Side-chain swaps in a minibinder for a Paenibacillus response regulator

The target is a Paenibacillus response regulator, or possibly one domain of it: MMNVLLVDDEPWVLEGLRTMVDWNKYGFQICGEAENGNAAWSIIENLRPDLVFTDIHMPSVSGLELIDRSIQKLAKPPRFVILSGYDSFDYAKTALEQRVEDYLLKPIDEVEIENVLEQMSRKIQNELVAEKLHQHERTLYVNCLFNRLFQGGG

The starting binder has the sequence: MSELEKAIEIAKKILEMMKNVNPELHEKAEKLLKKVEELKAKGEESKELLKLLFQLAMAFEMPEFKPAQEEFKKAWEEVKKEL

Predicted complex (target, then binder):
């Protein structure tokens, strides 16, 4: 089960997003909801969600700063999806294009969220498979090196 | 007047303001309201109705509509309590 964090400074948005789709159907569980960037960062740091949906306009810590902090401070940062209103959509998209997984323009419907969840689920699962393969290859290499060092003595 | 009727009335007011502010958003919001009215006419109070009202609330999230949007959100909250 993959973890998703919902971040928006308006509680009604968090409630609407929580109930708009069946998150469990797509392999996600909402691990937390945050109404500001400081609370969001605390959850990211402690729970390490796989996916974060965030507005960019928040008091104190913006969605941009959350993304930058995550990339800078975490070995494996969460994937981010930005929710944007019509008045800032083009600006947000240009500013964040290469650092986030997707940008969604409000009003957002159920199908748009479901499509994002399906895509993210595949990406996260593919990454986990690749990580397990890499760890296995390292273990084989270490065992091979160990056998060479100790076979000569024996 | 039911809370749903209040929400629809407020939404219609915001749509009139929206025509001259953002025509593309007005078109999207008008389609959403039409779907809300169709569900109301059928007497269907469901999760689909709440999802449509939520989408309308997001469409109304602009500085130009702030007072009316707050009224709309209050009506939406009352509709949720009834469901």
């Amino acid at each position: 089960m993959m973890n998703v964090l919902l971040v928006d400074d308006e509680p009604w948005v968090l409630e609407g997003l929580r109930t708009m789709v069946d998150w469990n159907k797509y392999g996600f569980q909402i691990c937390g909801e945050a109404e500001n960037g400081n609370a969001a960062w605390s959850i990211i740091e402690n729970l390490r969600p796989d996916l974060v949906f965030t507005d960019i306009h928040m008091p104190s810590v913006s969605g941009l700063e959350l993304i930058d902090r995550s990339i800078q401070k975490l070995a494996k940062p969460p994937r981010f999806v930005i929710l944007s209103g019509y008045d800032s959509f083009d600006y947000a998209k240009t500013a964040l294009e290469q650092r986030v997984e997707d940008y969604l323009l409000k009003p957002i419907d159920e199908v748009e969220i479901e499509n994002v969840l399906e895509q993210m689920s595949r990406k996260i699962q593919n990454e986990l498979v690749a990580e397990k393969l890499h760890q296995h290859e390292r273990t084989l290499y270490v065992n091979c090196l160990f056998n060479r060092l100790f076979q000569g003595g024996g | 007047m039911s809370e749903l009727e209040k929400a629809i009335e407020i939404a219609k007011k915001i749509l009139e303001m929206m025509k001259n502010v953002n025509p593309e958003l007005h078109e999207k919001a008008e389609k959403l309201l039409k779907k809300v009215e169709e569900l109301k006419a059928k007497g269907e109070e469901s999760k689909e109705l709440l999802k449509l009202l939520f989408q309308l609330a997001m469409a109304f999230e602009m500085p130009e509509f702030k007072p009316a949007q707050e009224e709309f959100k209050k009506a939406w909250e009352e509709v949720k309590k009834e469901l």

Every structure and every effect on binding described here comes from computation rather than experiment.

The first design changes the binder's asparagine 22 to isoleucine, glutamate 24 to leucine, phenylalanine 54 to leucine and lysine 73 to phenylalanine. Asn22 grazes target Tyr86 and Glu24 rests on it. Phe54 lies against target Trp12, Val13, Gly16, Leu17 and Met20, while Lys73 touches target Trp12 and pairs with Glu10. Our model suggests that these swaps greatly hinder recognition of the target. No reliable complex emerges. Leucine may underfill the hydrophobic patch, but no single swap can be blamed.

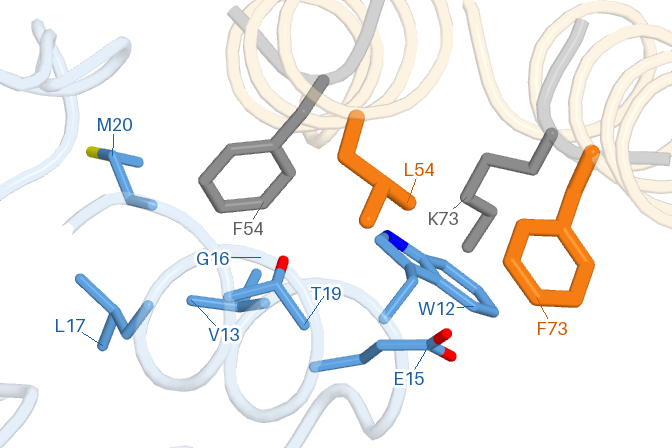
Phenylalanine 54 to leucine and lysine 73 to phenylalanine near target Trp12 and Met20, with old side chains gray, new ones orange and target residues blue. Throughout, dashed lines are the polar contacts of just the one model drawn; the text goes by what most predictions agree on, which may be fewer bonds.

The next design changes alanine 57 to valine, alanine 59 to glycine, glutamate 77 to methionine and lysine 80 to arginine. The alanines touch target Trp12 and Pro107, respectively, and target Glu15 lies near Glu77 and forms a salt bridge with Lys80. Judged against the parent, the best design so far, the predicted hold is far looser. The binder's placement becomes uncertain. Valine and glycine both favor helices less than alanine, which may contribute.

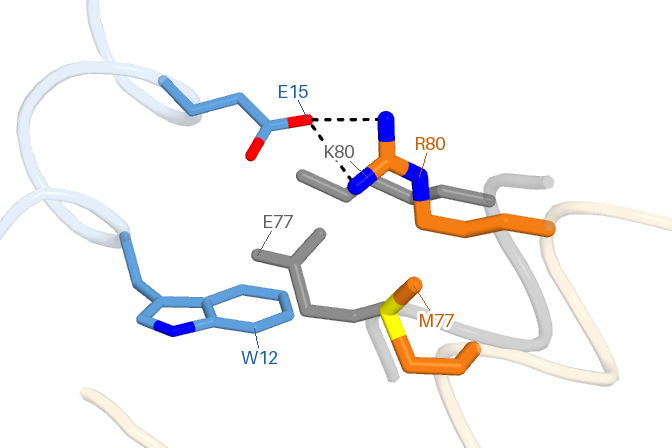
Lysine 80 to arginine and glutamate 77 to methionine, with target Trp12 and Glu15.

Another design changes leucine 25 to arginine, glutamine 55 to asparagine, lysine 73 to asparagine and glutamate 77 to arginine. Leu25 meets target Tyr86, and Gln55 spans target Met20, Ile108 and Asp109. Lys73 and Glu77 lie by target Glu10 and Glu15, respectively. In this variant, predicted recognition is much poorer than in the parent. Arg77 gains a salt bridge to Glu15, but Asn73 loses the one to Glu10, and Asn55 reaches only Asp109. Arg25 shifts to target Gly85, while binder Glu24 and Lys28 leave Tyr86. Together, these losses probably outweigh the new charge pair.

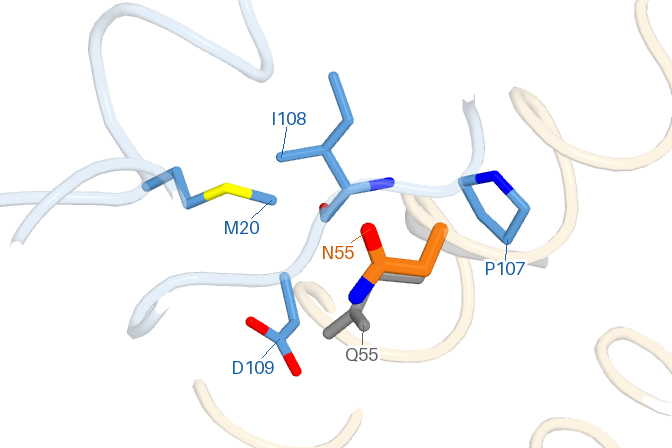
Glutamine 55 to asparagine, with target Met20, Pro107, Ile108 and Asp109.

Binder Lys28 leans on target Tyr86 and hydrogen-bonds to it. The swap of lysine 28 to tyrosine brings a steep predicted decline in affinity from the parent. The model cannot place this variant with confidence. A stiff ring may not fit where the flexible lysine does.

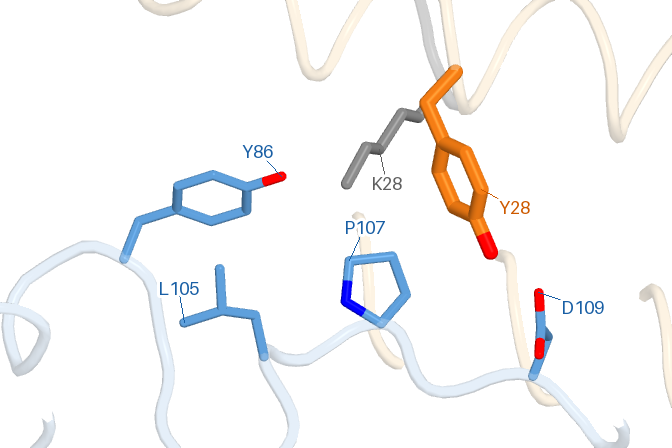
Lysine 28 to tyrosine, with target Tyr86, Leu105, Pro107 and Asp109.

The following design changes leucine 25 to glutamate, phenylalanine 54 to methionine, proline 63 to isoleucine and lysine 73 to asparagine. Leu25 touches target Tyr86, Phe54 covers the hydrophobic patch, Pro63 brushes target Asp87, and Lys73 meets target Glu10 and Trp12. The computed effect on binding is strongly detrimental. There is no dependable arrangement to inspect. Losing the Phe54 ring or charging position 25 could each be costly.

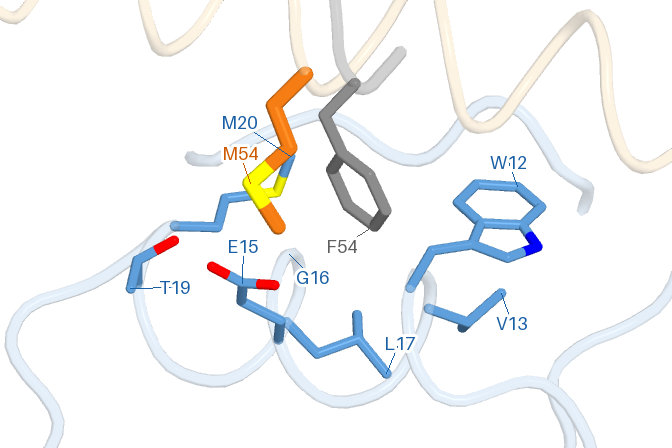
Phenylalanine 54 to methionine, overlaid on the earlier design's pose, with target Trp12, Val13, Leu17 and Met20.

Asn20, in the binder's first helix, has no lasting contact with the target. After asparagine 20 is changed to aspartate, predicted affinity is essentially unchanged. Asp20 also stays clear, so its charge probably matters little. The starting binder remains the parent.

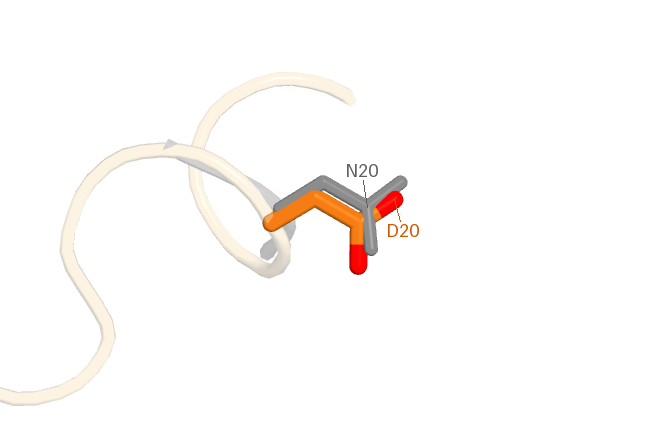
Asparagine 20 to aspartate, with no target residue close enough to draw.

Next comes glutamate 61 to histidine, in a binder loop. Glu61 touches target Trp12 and forms a salt bridge with Lys106, while sitting near the target's acidic Glu10 and Asp55. Our model suggests that the swap enhances recognition. His61 hydrogen-bonds to Glu10 and nestles against both Glu10 and Trp12. Replacing charge repulsion with a hydrogen bond apparently more than repays the lost salt bridge. This design becomes the parent.

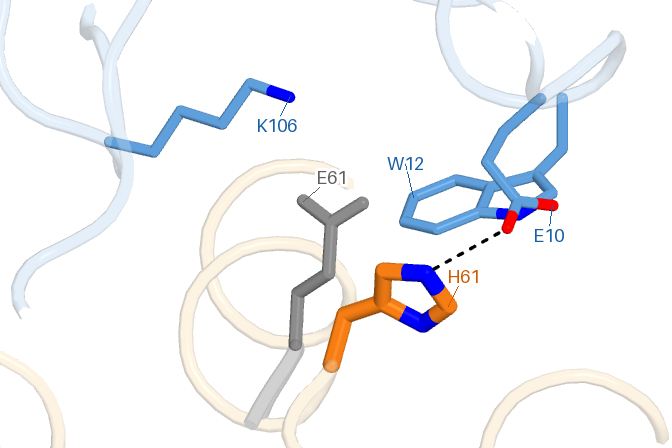
Glutamate 61 to histidine, with target Glu10, Trp12 and Lys106.

In the binder's second helix, glutamate 24 to leucine alters a residue resting on target Tyr86. Judged against the parent, the modelled hold is neither firmer nor looser. Leu24 keeps that contact, though binder Lys28 no longer leans on the ring. Either side chain seems adequate, and Glu24 stays.

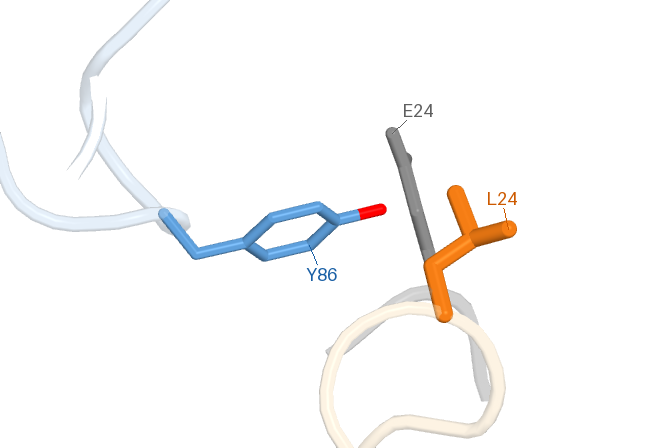
Glutamate 24 to leucine, with target Tyr86.

Histidine 61 to phenylalanine replaces the binder residue that meets target Glu10 and Trp12. In this variant, predicted recognition is far poorer than in the parent. No trustworthy complex is found. Phenylalanine retains a ring but cannot donate a side-chain hydrogen bond, suggesting that this acidic spot needs a polar partner.

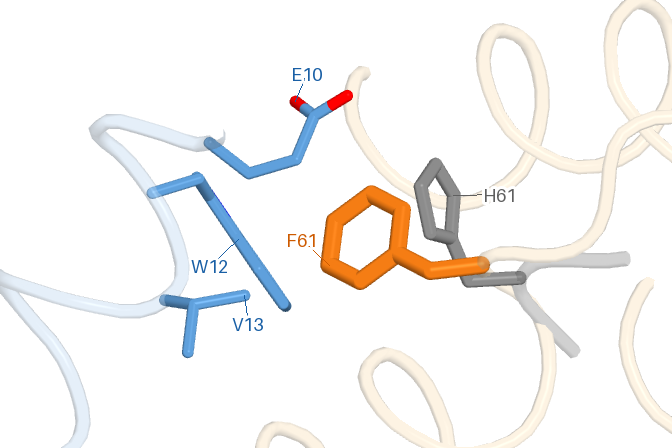
Histidine 61 to phenylalanine, with target Glu10, Trp12 and Val13.

The neighboring binder residue, Met62, makes no persistent target contact. With methionine 62 changed to tyrosine, computed affinity shows no real departure from the parent. Tyr62 touches target Gly85 and hydrogen-bonds to the Tyr86 backbone, but binder Glu24 and Lys28 stop resting on Tyr86. Gains and losses may cancel, and the swap is not kept.

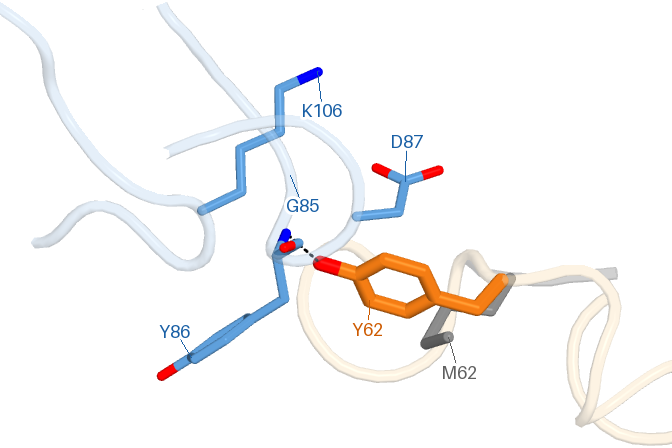
Methionine 62 to tyrosine, with target Gly85, Tyr86, Asp87 and Lys106.

A further design combines methionine 58 to glutamine, methionine 62 to tyrosine, lysine 73 to leucine and tryptophan 76 to tyrosine. Met58 touches target Trp12, Pro107 and Ile108, and Met62 has no regular partner. In this parent, Lys73 and Trp76 contact only Trp12. The predicted effect on binding is favorable. Gln58 stays against Trp12 and Pro107 and hydrogen-bonds to the Ile108 backbone, while Tyr62 bonds to the target's Tyr86 backbone. Leu73 remains on Trp12, which Tyr76 only skims. Binder Lys28 no longer rests on Tyr86, nor His61 on Glu10, though the His61 hydrogen bond survives. The backbone bonds may explain the gain, but Tyr62 alone was neutral and the other swaps are not isolated. All four pass into the new parent.

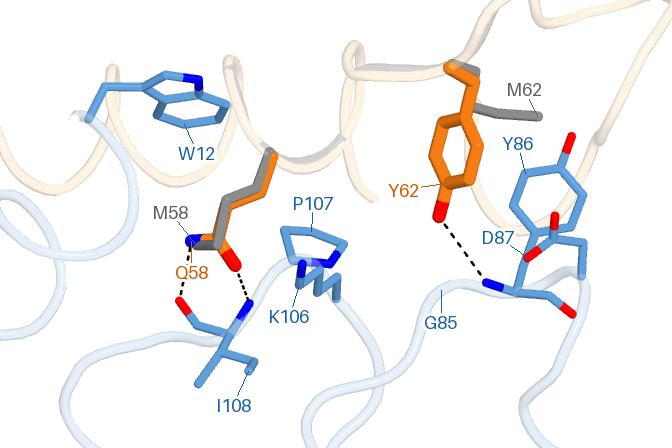
Methionine 58 to glutamine and methionine 62 to tyrosine, with target Trp12, Tyr86, Pro107 and Ile108.

Glu64, in the same binder loop as Tyr62, does not consistently touch the target. After glutamate 64 is changed to alanine, predicted affinity is reduced. Ala64 makes no lasting contact either, but Tyr62 loses its backbone hydrogen bond while binder His61 settles against target Glu10. The swap may act indirectly by shifting the loop.

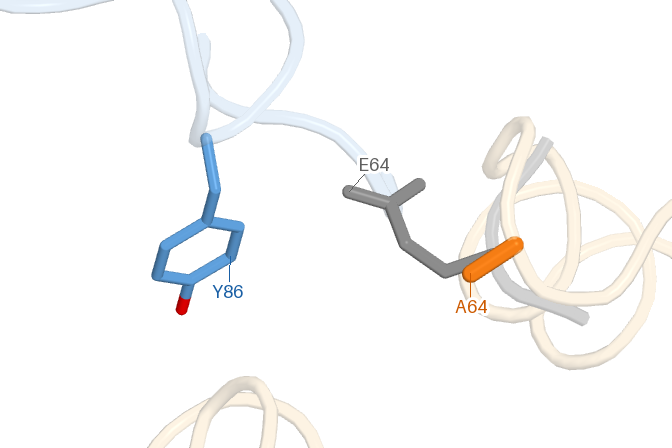
Glutamate 64 to alanine, with target Tyr86.

The next design changes valine 21 to lysine, asparagine 22 to serine, glutamate 48 to arginine and lysine 51 to glycine. Val21 has no stable contact, Asn22 grazes target Tyr86, and Glu48 sits near the like-charged target Glu110. Lys51 lies along target Met20 and Glu110, hydrogen-bonding to the former's backbone and forming a salt bridge with the latter. Our model suggests that these swaps hinder recognition. Lys21 brushes target Asp87, Ser22 meets Tyr86 and binder His61 rests on target Glu10, but neither Arg48 nor Gly51 engages the target. Losing Lys51 is the likeliest cause, though it is not tested alone.

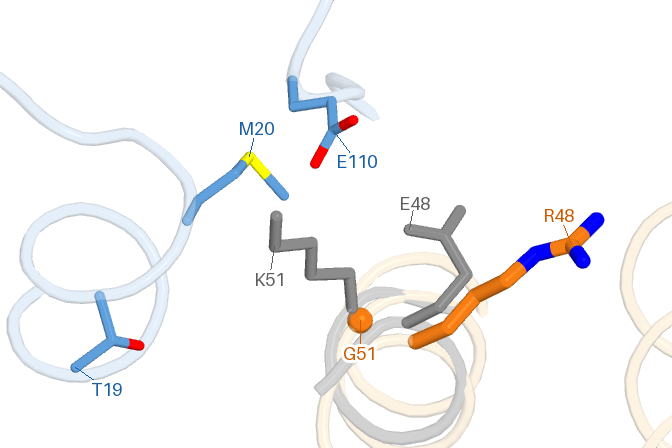
Lysine 51 to glycine and glutamate 48 to arginine, with target Thr19, Met20 and Glu110.

Asparagine 20 to aspartate is now tried in the current parent, where Asn20 still lies off the interface. Judged against that parent, the predicted hold is about the same. Again the aspartate finds no partner, and it is not retained.

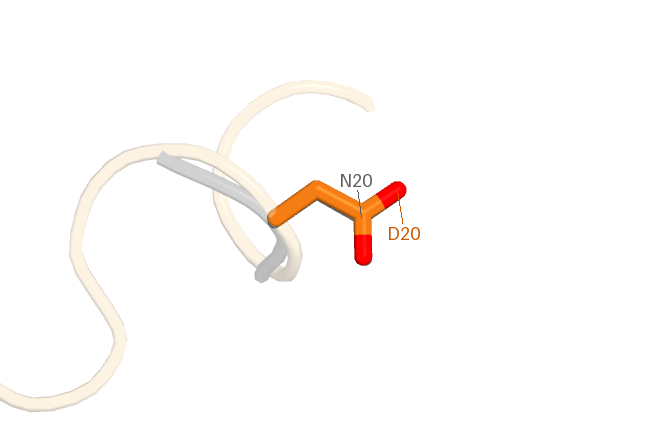
Asparagine 20 to aspartate, with no target residue within drawing range.

Isoleucine 10 to threonine alters another first-helix residue without sustained target contact. In this variant, modelled recognition roughly equals that of the parent. Thr10 also stays away from the target, which probably explains the result, and Ile10 is kept.

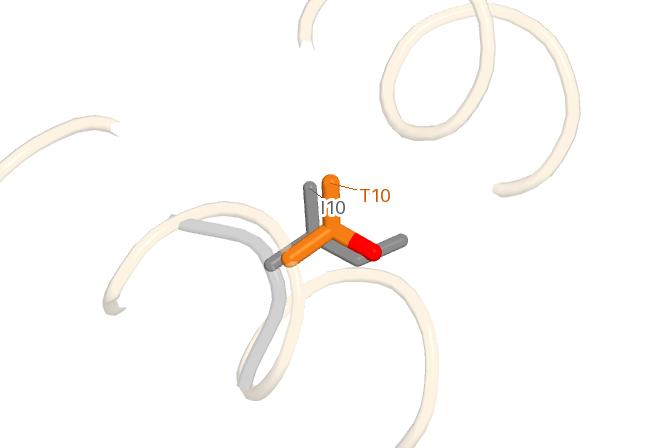
Isoleucine 10 to threonine, with no target residue near enough to show.

In the binder's third helix, alanine 59 to leucine enlarges a side chain touching target Pro107. Predicted affinity declines from that of the parent. Leu59 still touches Pro107, and binder Gln55 now does too. The contacts do not explain the decline, though crowding is possible.

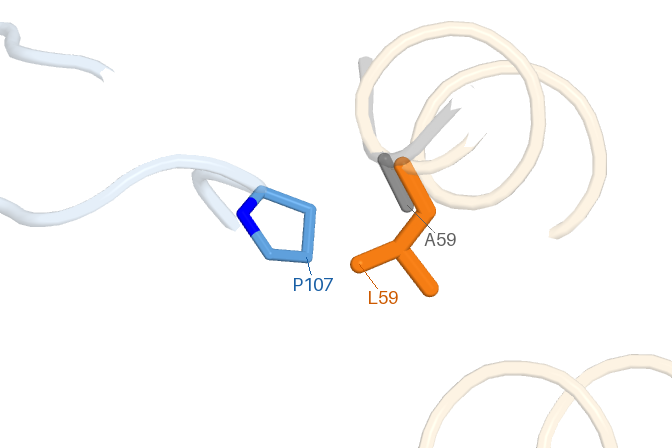
Alanine 59 to leucine, with target Pro107.

The best design overall carries Gln58, His61, Tyr62, Leu73 and Tyr76. Its interface is confidently modelled, and it is predicted to bind far better than the starting binder.

Its sequence is: MSELEKAIEIAKKILEMMKNVNPELHEKAEKLLKKVEELKAKGEESKELLKLLFQLAQAFHYPEFKPAQEEFLKAYEEVKKEL

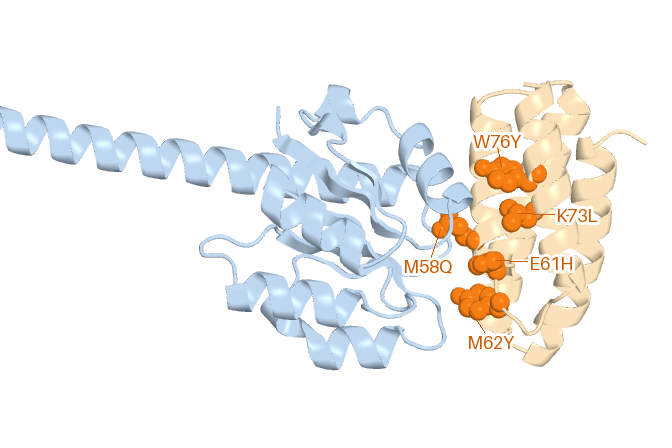
The final complex, with the target pale blue, the binder pale orange and side chains that differ from the start as orange spheres.

For this target, the predictions favor a hydrophobic center bordered by polar partners. Binder Phe54 covers the patch from target Trp12 to Met20, Ala57 and Leu73 meet Trp12, and Leu25 rests on target Tyr86. Binder Lys51 and Lys80 complement target Glu110 and Glu15. Gln58 and Tyr62 supply hydrogen bonds to the target backbone at Ile108 and Tyr86. The case for these residues rests on modelled contacts and grouped swaps rather than isolated gains.

Single swaps give firmer guidance. The predictions favor a polar ring, histidine, at binder position 61 beside target Glu10, over either an acid or a nonpolar ring. They also prefer small alanine to leucine at 59, lysine to tyrosine at 28, and glutamate to alanine at 64. Binder positions 10, 20 and 24 tolerate the swaps tried, with no predicted benefit.